Interviewer: The target is the BapA/Bap/LapF family prefix-like domain-containing protein from Acinetobacter ursingii: MPEIQIIAKASHAILSTTTAATTKLTEASVVLVKVPSTDVKSVLRDGTNAVVELKNGEKIIIQDFFSTQTATNNSLVFEDTPNKLMWAQFVDAQGNAINPVIYEPLNTVDPL

The starting nanobody, numbered sequentially, is: EVQLVESGGGLVQAGGSLRLSCVASGIDISNIGLAWYRQPPGNERDWVATIVSALKFYADSVKGRFTVSRDNAKNTLYLQMNSLEPEDTATYYCWDDKNKIWGQGTLVTVSS

This is the structural model for those sequences.
Amino acid sequence: MPEIQIIAKASHAILSTTTAATTKLTEASVVLVKVPSTDVKSVLRDGTNAVVELKNGEKIIIQDFFSTQTATNNSLVFEDTPNKLMWAQFVDAQGNAINPVIYEPLNTVDPL
Amino acid sequence: EVQLVESGGGLVQAGGSLRLSCVASGIDISNIGLAWYRQPPGNERDWVATIVSALKFYADSVKGRFTVSRDNAKNTLYLQMNSLEPEDTATYYCWDDKNKIWGQGTLVTVSS
């Protein structure tokens, strides 16, 4: 299981560093999954949860990623290289769902 | 045993610069969250900067003046402090979020 780091958007504190298959968000967060975006088979919504399925068959569940209190404030980020982070996009500029998700490079200084 | 050792503190005139170092031993810093905190005389420890993967976050009071970085080959976390102000006077600590370990601190005194 890849390492996951949960970073609070408000305080920028690291809330959790884990290799657990399931993590529950308690506040608006950046969820950094330490695998390349090219290793991701799919990112699906399951209720309020984001389900990341890797090409190797492993699954990562981020509980309350799509919650009504934090629905648009959580960000899912993958590490293509140590210097290239990829931000998963779930909606376009018009608010339409993007499926499959697309990945955009993320600026590294005070981004989300 | 995991240890963090800060160095590089000292006395500097306002407007000056210092670079702090935090050398880690017993862990590989390339895959963990690291942060700088500071404790002004008689006050609580305040967050200064965090580095997680390529992501860098800064307290509002230091944005544009301080830069956090790391050198994975040297297993060392850095804080470059420019345009120092008397309000930056504090003991600076590095923090390893994975192991929940503080360094011993290094004193920075900024004279007017």
């Amino acid at each position: 299981m890849p390492e996951i780091q949960i970073i609070a958007k408000a305080s920028h504190a690291i809330l959790s560093t884990t290799t657990a298959a399931t993590t529950k968000l308690t506040e608006a967060s950046v969820v950094l999954v330490k695998v390349p975006s090219t290793d991701v088979k799919s990112v699906l919504r399951d209720g309020t949860n984001a389900v990341v399925e890797l090409k190797n068959g492993e699954k990562i569940i981020i509980q309350d990623f799509f919650s009504t209190q934090t629905a648009t404030n959580n960000s899912l980020v993958f590490e293509d290289t140590p210097n290239k982070l990829m931000w998963a996009q779930f909606v376009d500029a018009q608010g339409n769902a993007i499926n499959p998700v697309i990945y955009e490079p993320l600026n590294t200084v005070d981004p989300l | 045993e995991v240890q963090l050792v800060e160095s590089g503190g000292g006395l500097v005139q306002a407007g000056g610069s210092l670079r702090l170092s935090c050398v880690a031993s017993g862990i590989d810093i390339s895959n963990i969250g690291l942060a700088w905190y500071r404790q002004p005389p008689g006050n609580e420890r305040d967050w200064v900067a965090t580095i997680v993967s390529a992501l860098k976050f800064y307290a509002d009071s230091v944005k544009g003046r301080f830069t956090v970085s790391r050198d994975n080959a040297k297993n060392t976390l850095y804080l470059q402090m420019n345009s120092l102000e008397p309000e930056d006077t504090a003991t600076y600590y590095c923090w390893d979020d994975k192991n929940k370990i503080w360094g011993q601190g290094t004193l920075v005194t900024v004279s007017s």

Designer: All structures and binding effects here are predictions, with no binder made or tested.

Interviewer: What happens with leucine in place of Gly33 and glycine in place of Val52 in the binder?

Designer: A large predicted loss, with no reliable pose. Val52 in CDR2 rests against target Gln5, Ile7 and Ile14, and glycine removes that hydrophobic cover. Leucine may also crowd CDR1, where Gly33 grazes the target.

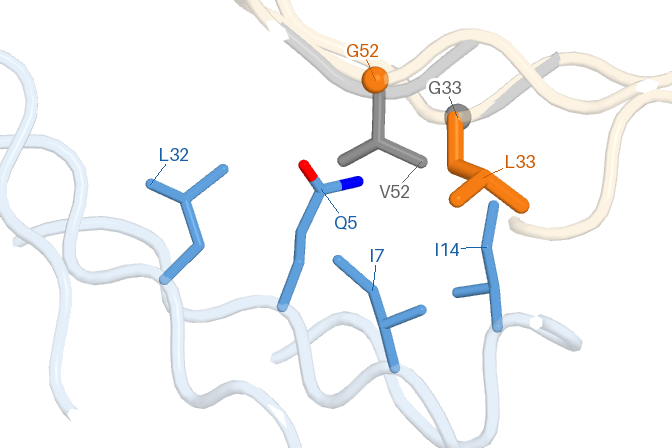
Leu33 and Gly52 overlaid on the earlier pose near Gln5, Ile7 and Ile14, with old side chains gray, new ones orange and target residues blue. Dashes in these pictures mark polar contacts in a single prediction; the text follows the consensus of the predictions, so the two can differ.

Interviewer: And valine in place of Ser53, with proline in place of Ala54?

Designer: The calculation strongly disfavors them, and placement becomes uncertain. Valine cannot make Ser53's hydrogen bond to target Glu79. Proline may distort the loop where Ala54 meets target Asn83, Leu85 and Thr108.

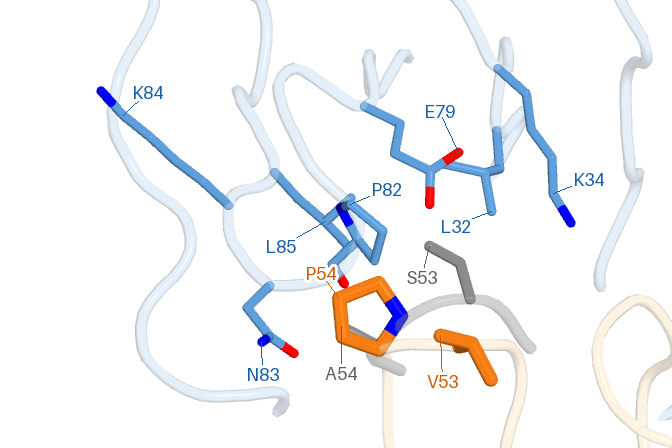
Val53 and Pro54 near target Glu79, Asn83 and Leu85.

Interviewer: What about arginine in place of Asn31 and histidine in place of Ala54?

Designer: They are predicted to be very damaging, leaving no dependable complex. Asn31's backbone bonds to target Lys34, which might repel arginine, while histidine brings a polar ring toward target Leu85. Either could be responsible.

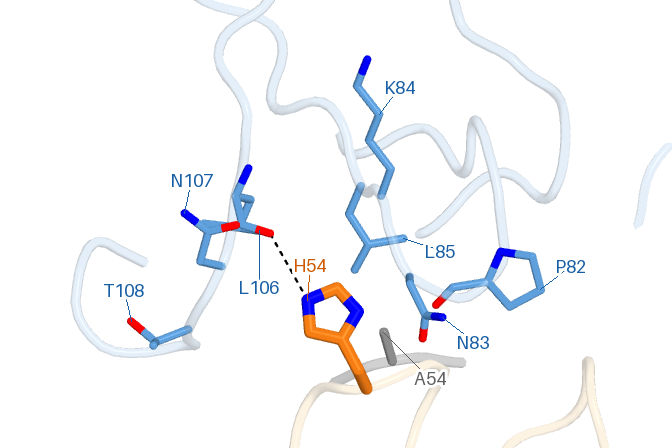
His54 near target Asn83, Leu85 and Thr108.

Interviewer: Suppose we put tryptophan in place of Val52 and leucine in place of Ser53?

Designer: That is expected to hurt badly, and no clear pose emerges. Tryptophan may be too big for valine's site, and leucine has no hydroxyl for target Glu79.

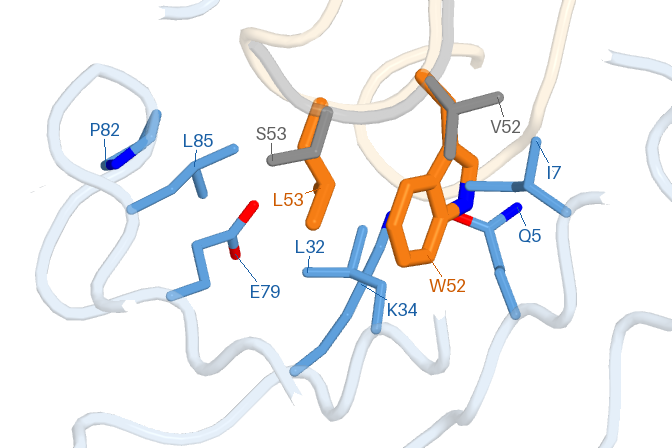
Trp52 and Leu53 overlaid on the earlier pose near target Gln5, Ile7 and Glu79.

Interviewer: How about isoleucine in place of Lys56 and tyrosine in place of Phe57?

Designer: A predicted gain, making this the baseline. Tyrosine keeps phenylalanine's contacts with target Ile7, His12, Asp110 and Pro111, and adds a hydrogen bond to Pro111's backbone. Position 56 still pairs backbone to backbone with target Thr108 and Asp110, an extended arrangement that suits beta-branched isoleucine. Either substitution could contribute.

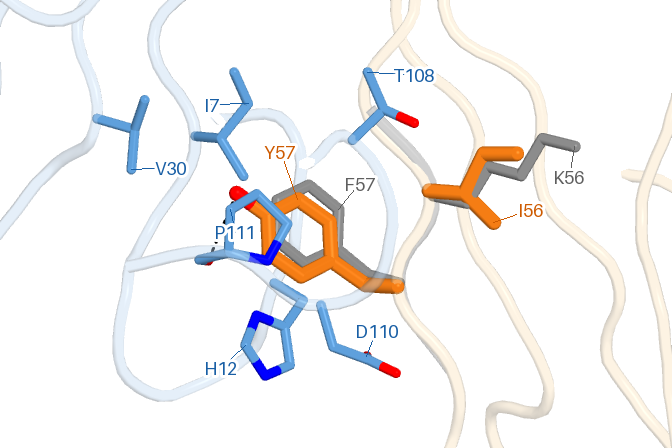
Ile56 and Tyr57 beside target His12, Thr108, Asp110 and Pro111.

Interviewer: From there, valine in place of Ile56 and glutamate in place of Asp97?

Designer: This design is predicted to improve binding and becomes the baseline. Valine preserves the backbone pairing. In CDR3, Asp97 touches only target Ile14, whereas the longer glutamate also reaches Ser16 and hydrogen-bonds to Thr17. The binder's Lys98 gains a salt bridge with target Glu3 and contact with Thr17, so CDR3 plausibly explains the gain.

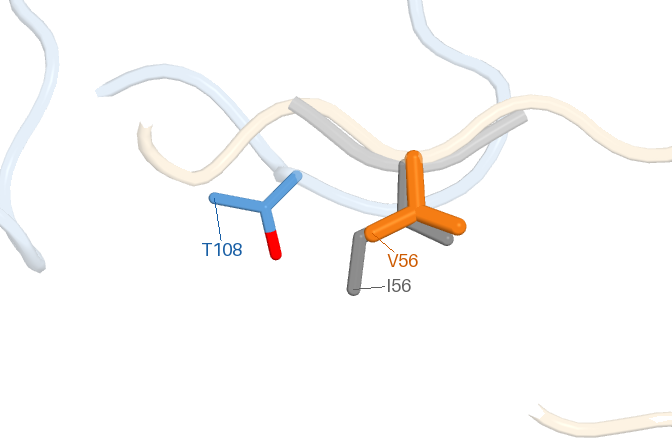
Val56, replacing isoleucine, beside target Thr108.

Interviewer: What of isoleucine in place of both Val52 and Ser53?

Designer: Binding is predicted to be severely impaired, with no trustworthy pose. The bond to target Glu79 is forfeited, and extra bulk at 52 may fit poorly.

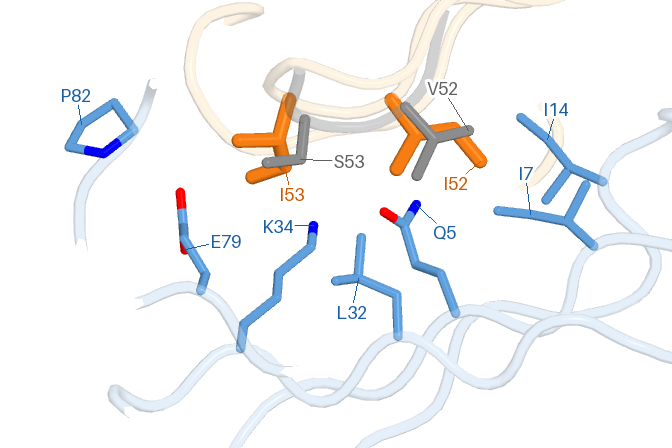
Ile52 and Ile53 near target Ile7, Ile14 and Glu79.

Interviewer: And isoleucine in place of Val56, with leucine in place of Tyr57?

Designer: The predicted loss is large. Leucine touches target His12 and Val109 but loses tyrosine's hold on Asp110 and Pro111. The backbone pairing at 56 disappears, and binder residues 54, 55 and 58 also shed contacts. Since Ile56 pairs normally beside tyrosine, leucine is the likelier cause.

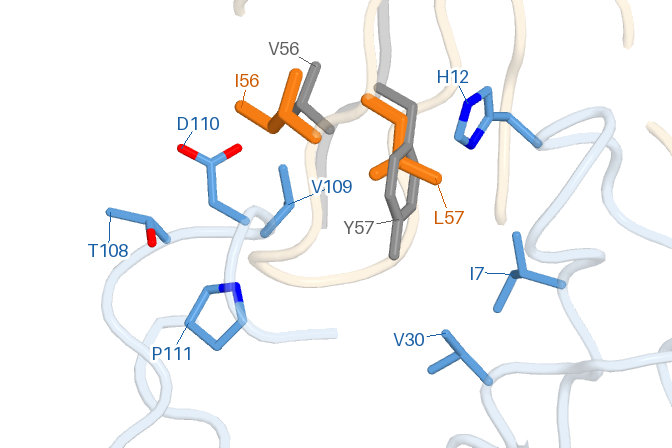
Ile56 and Leu57 near target His12, Val109 and Pro111.

Interviewer: What does glutamine in place of Val52 do, alongside phenylalanine in place of Leu55?

Designer: The pair is heavily disfavored by the calculation, which cannot settle on a pose. Glutamine puts a polar amide by the target's isoleucines, and a rigid ring may not fit where Leu55 meets target Leu85 and Pro111.

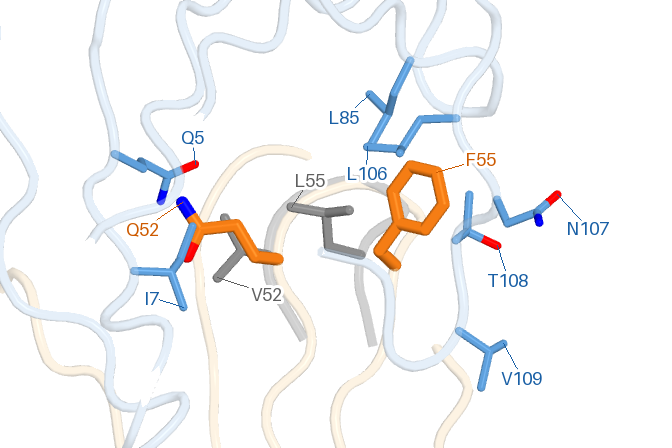
Gln52 and Phe55 overlaid on the earlier pose near target Ile7 and Leu85.

Interviewer: Take glutamate in place of Ser30 and valine in place of Gly33.

Designer: These are expected to hurt greatly, leaving the binding mode unresolved. Ser30 only brushes target Lys34, and Gly33 skims Gln5 and Ile14, so contacts explain little. Position 33 may lack room for a side chain.

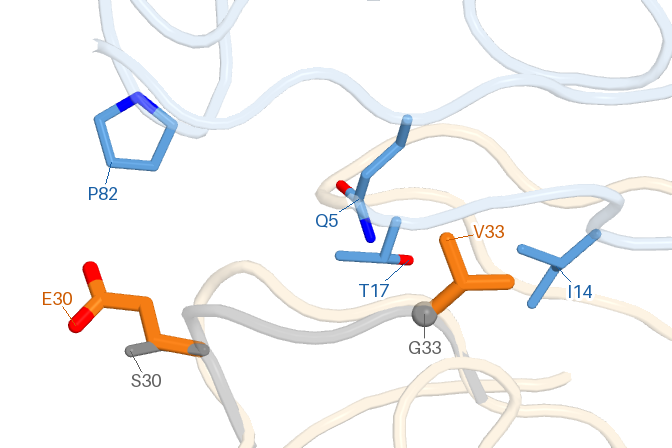
Glu30 and Val33 overlaid on the earlier pose near target Gln5 and Ile14.

Interviewer: How do histidine in place of Ile32 and aspartate in place of Glu97 fare?

Designer: They are predicted to impair binding. Aspartate keeps target Ile14 but loses Ser16 and Thr17, and the binder's Lys98 also leaves Thr17. A new contact between binder Lys63 and target Asp110 does not compensate. This supports the value of glutamate's reach, though histidine also gives up Ile32's faint contact with target Gln5.

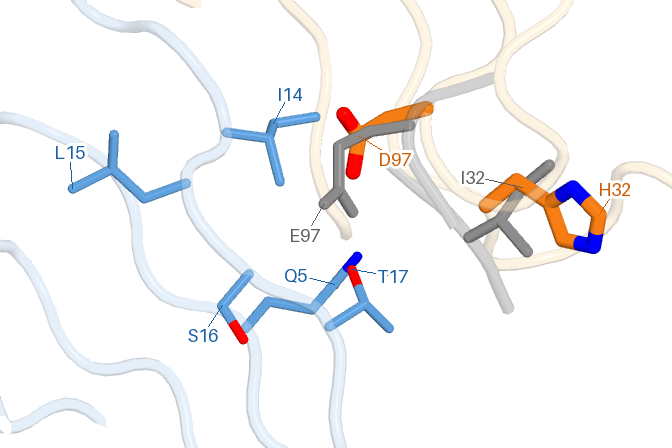
His32 and Asp97 near target Gln5, Ile14, Ser16 and Thr17.

Interviewer: What about isoleucine in place of Val52 and leucine in place of Val56?

Designer: A steep predicted loss, which the contacts do not explain. Ile52 meets the same target residues as valine, while Leu56 retains the backbone pairing and adds target Val109. Keeping contacts does not guarantee an equally good fit.

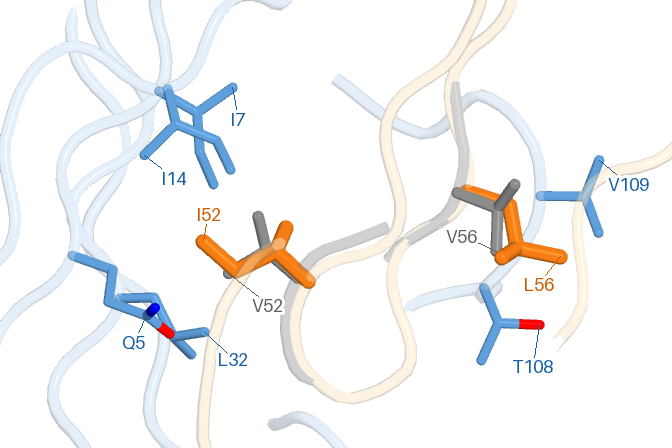
Ile52 and Leu56 near target Ile7, Ile14, Thr108 and Val109.

Interviewer: And leucine in place of Val52, with glycine in place of Ser53?

Designer: The calculation disfavors this sharply and yields no credible pose. Leucine reshapes the side chain facing target Ile7 and Ile14, while glycine removes the hydroxyl for Glu79 and may loosen the loop.

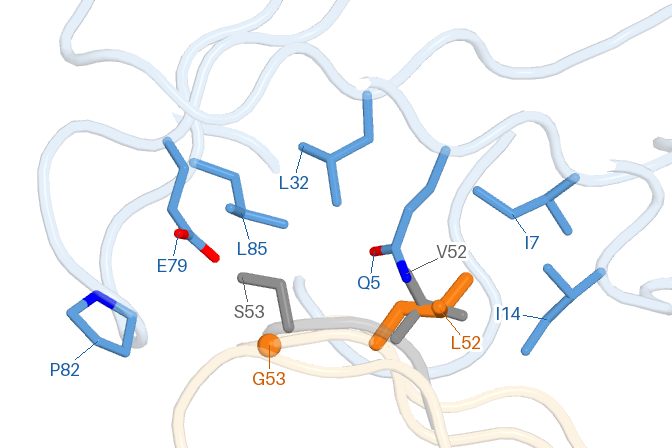
Leu52 and Gly53 near target Ile7, Ile14 and Glu79.

Interviewer: Consider alanine in place of Ser30 and tryptophan in place of Leu55.

Designer: That is predicted to be highly damaging, with uncertain placement. Ser30 hardly participates, so I suspect tryptophan crowds target Leu85 and Pro111, though the effects are not separated.

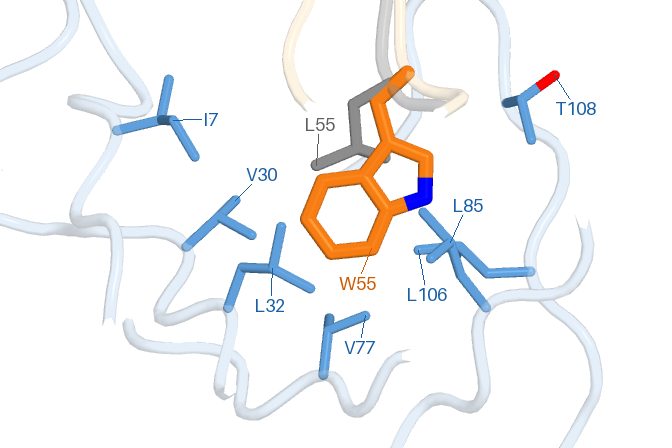
Trp55 overlaid on the earlier pose near target Leu85, Leu106 and Thr108.

Interviewer: What follows from aspartate in place of Asn31 and isoleucine in place of Thr50?

Designer: A major predicted loss, without a convincing pose. Asn31 only skirts target Glu3 and Lys34 in this baseline. Thr50 in CDR2 lies against target Ile14 and hydrogen-bonds to His12's backbone, and isoleucine lacks its hydroxyl.

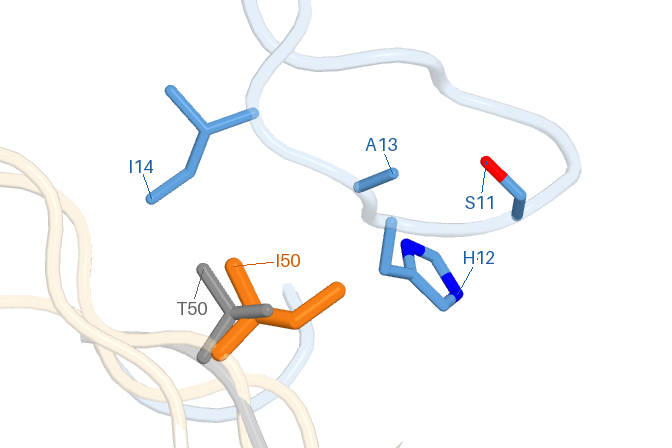
Ile50 overlaid on the earlier pose near target His12 and Ile14.

Interviewer: And aspartate in place of Asn31, with leucine in place of Ala54?

Designer: They are predicted to be tolerated, with about the same result, so the baseline stays. Leucine keeps alanine's contacts and adds target Lys84, showing that 54 has some room. Asp31 remains peripheral, which points to Ile50 as the previous design's problem.

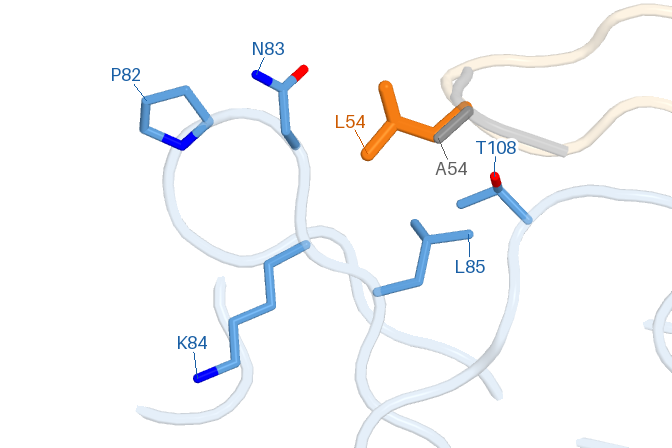
Leu54 beside target Asn83, Lys84, Leu85 and Thr108.

Interviewer: How about valine in place of Leu55 and methionine in place of Tyr57?

Designer: Both together are expected to hurt considerably, and the pose is unreliable. Valine may fall short of target Leu85, and methionine offers neither tyrosine's ring nor its bond to target Pro111.

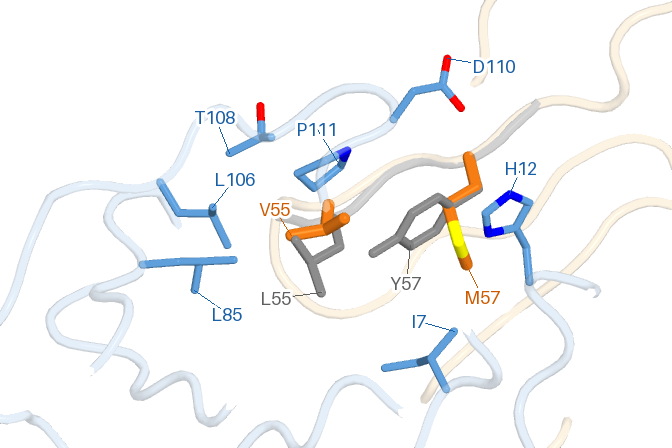
Val55 and Met57 overlaid on the earlier pose near target His12, Leu85 and Pro111.

Interviewer: And aspartate in place of Thr50, with valine in place of Tyr57?

Designer: They are predicted to impair binding severely, with no well-defined complex. Aspartate puts a charge beside hydrophobic target Ile14, and valine is probably too small to span His12 and Pro111.

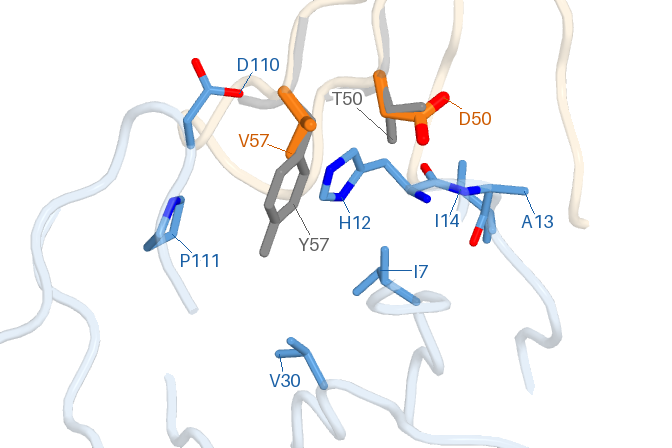
Asp50 and Val57 overlaid on the earlier pose near target His12, Ile14 and Pro111.

Interviewer: Which design comes out best?

Designer: The one carrying Val56, Tyr57 and Glu97. It is a large predicted gain over the start, with moderate confidence in its interface: EVQLVESGGGLVQAGGSLRLSCVASGIDISNIGLAWYRQPPGNERDWVATIVSALVYYADSVKGRFTVSRDNAKNTLYLQMNSLEPEDTATYYCWDEKNKIWGQGTLVTVSS

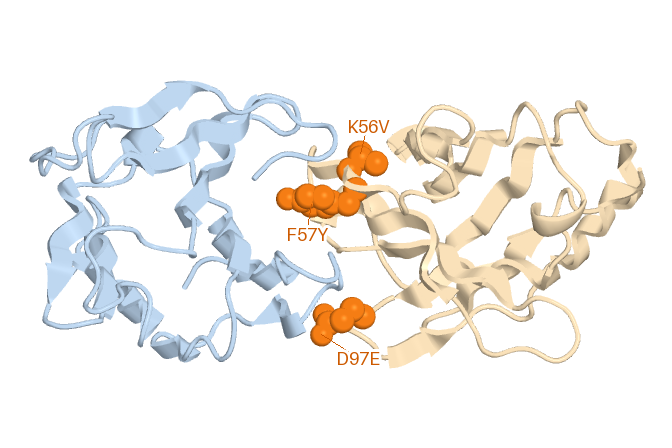
The final complex, with target pale blue, binder pale orange and side chains changed from the start as orange spheres.

Interviewer: What does this target want from a binder?

Designer: The predictions favor an interface built on CDR2. It needs hydroxyls at Thr50 and Ser53 for target His12's backbone and Glu79, compact Val52 against target Ile7 and Ile14, and Leu55 against target Leu85 and Pro111. Valine or isoleucine at 56 suits the backbone pairing, and tyrosine at 57 supplies both a ring and a hydrogen bond. The binder's Trp47 and Tyr58 add support at target His12 and Val109. In CDR3, the predictions favor glutamate at 97 reaching target Thr17, with Lys98 facing Glu3.

Aspartate at 31 with leucine at 54 appears acceptable. The calculations argue against replacing Val52, adding bulk at 33, resizing Leu55, removing the hydroxyls at 50 and 53, or losing the ring at 57. Because substitutions come in pairs, these individual preferences remain inferences.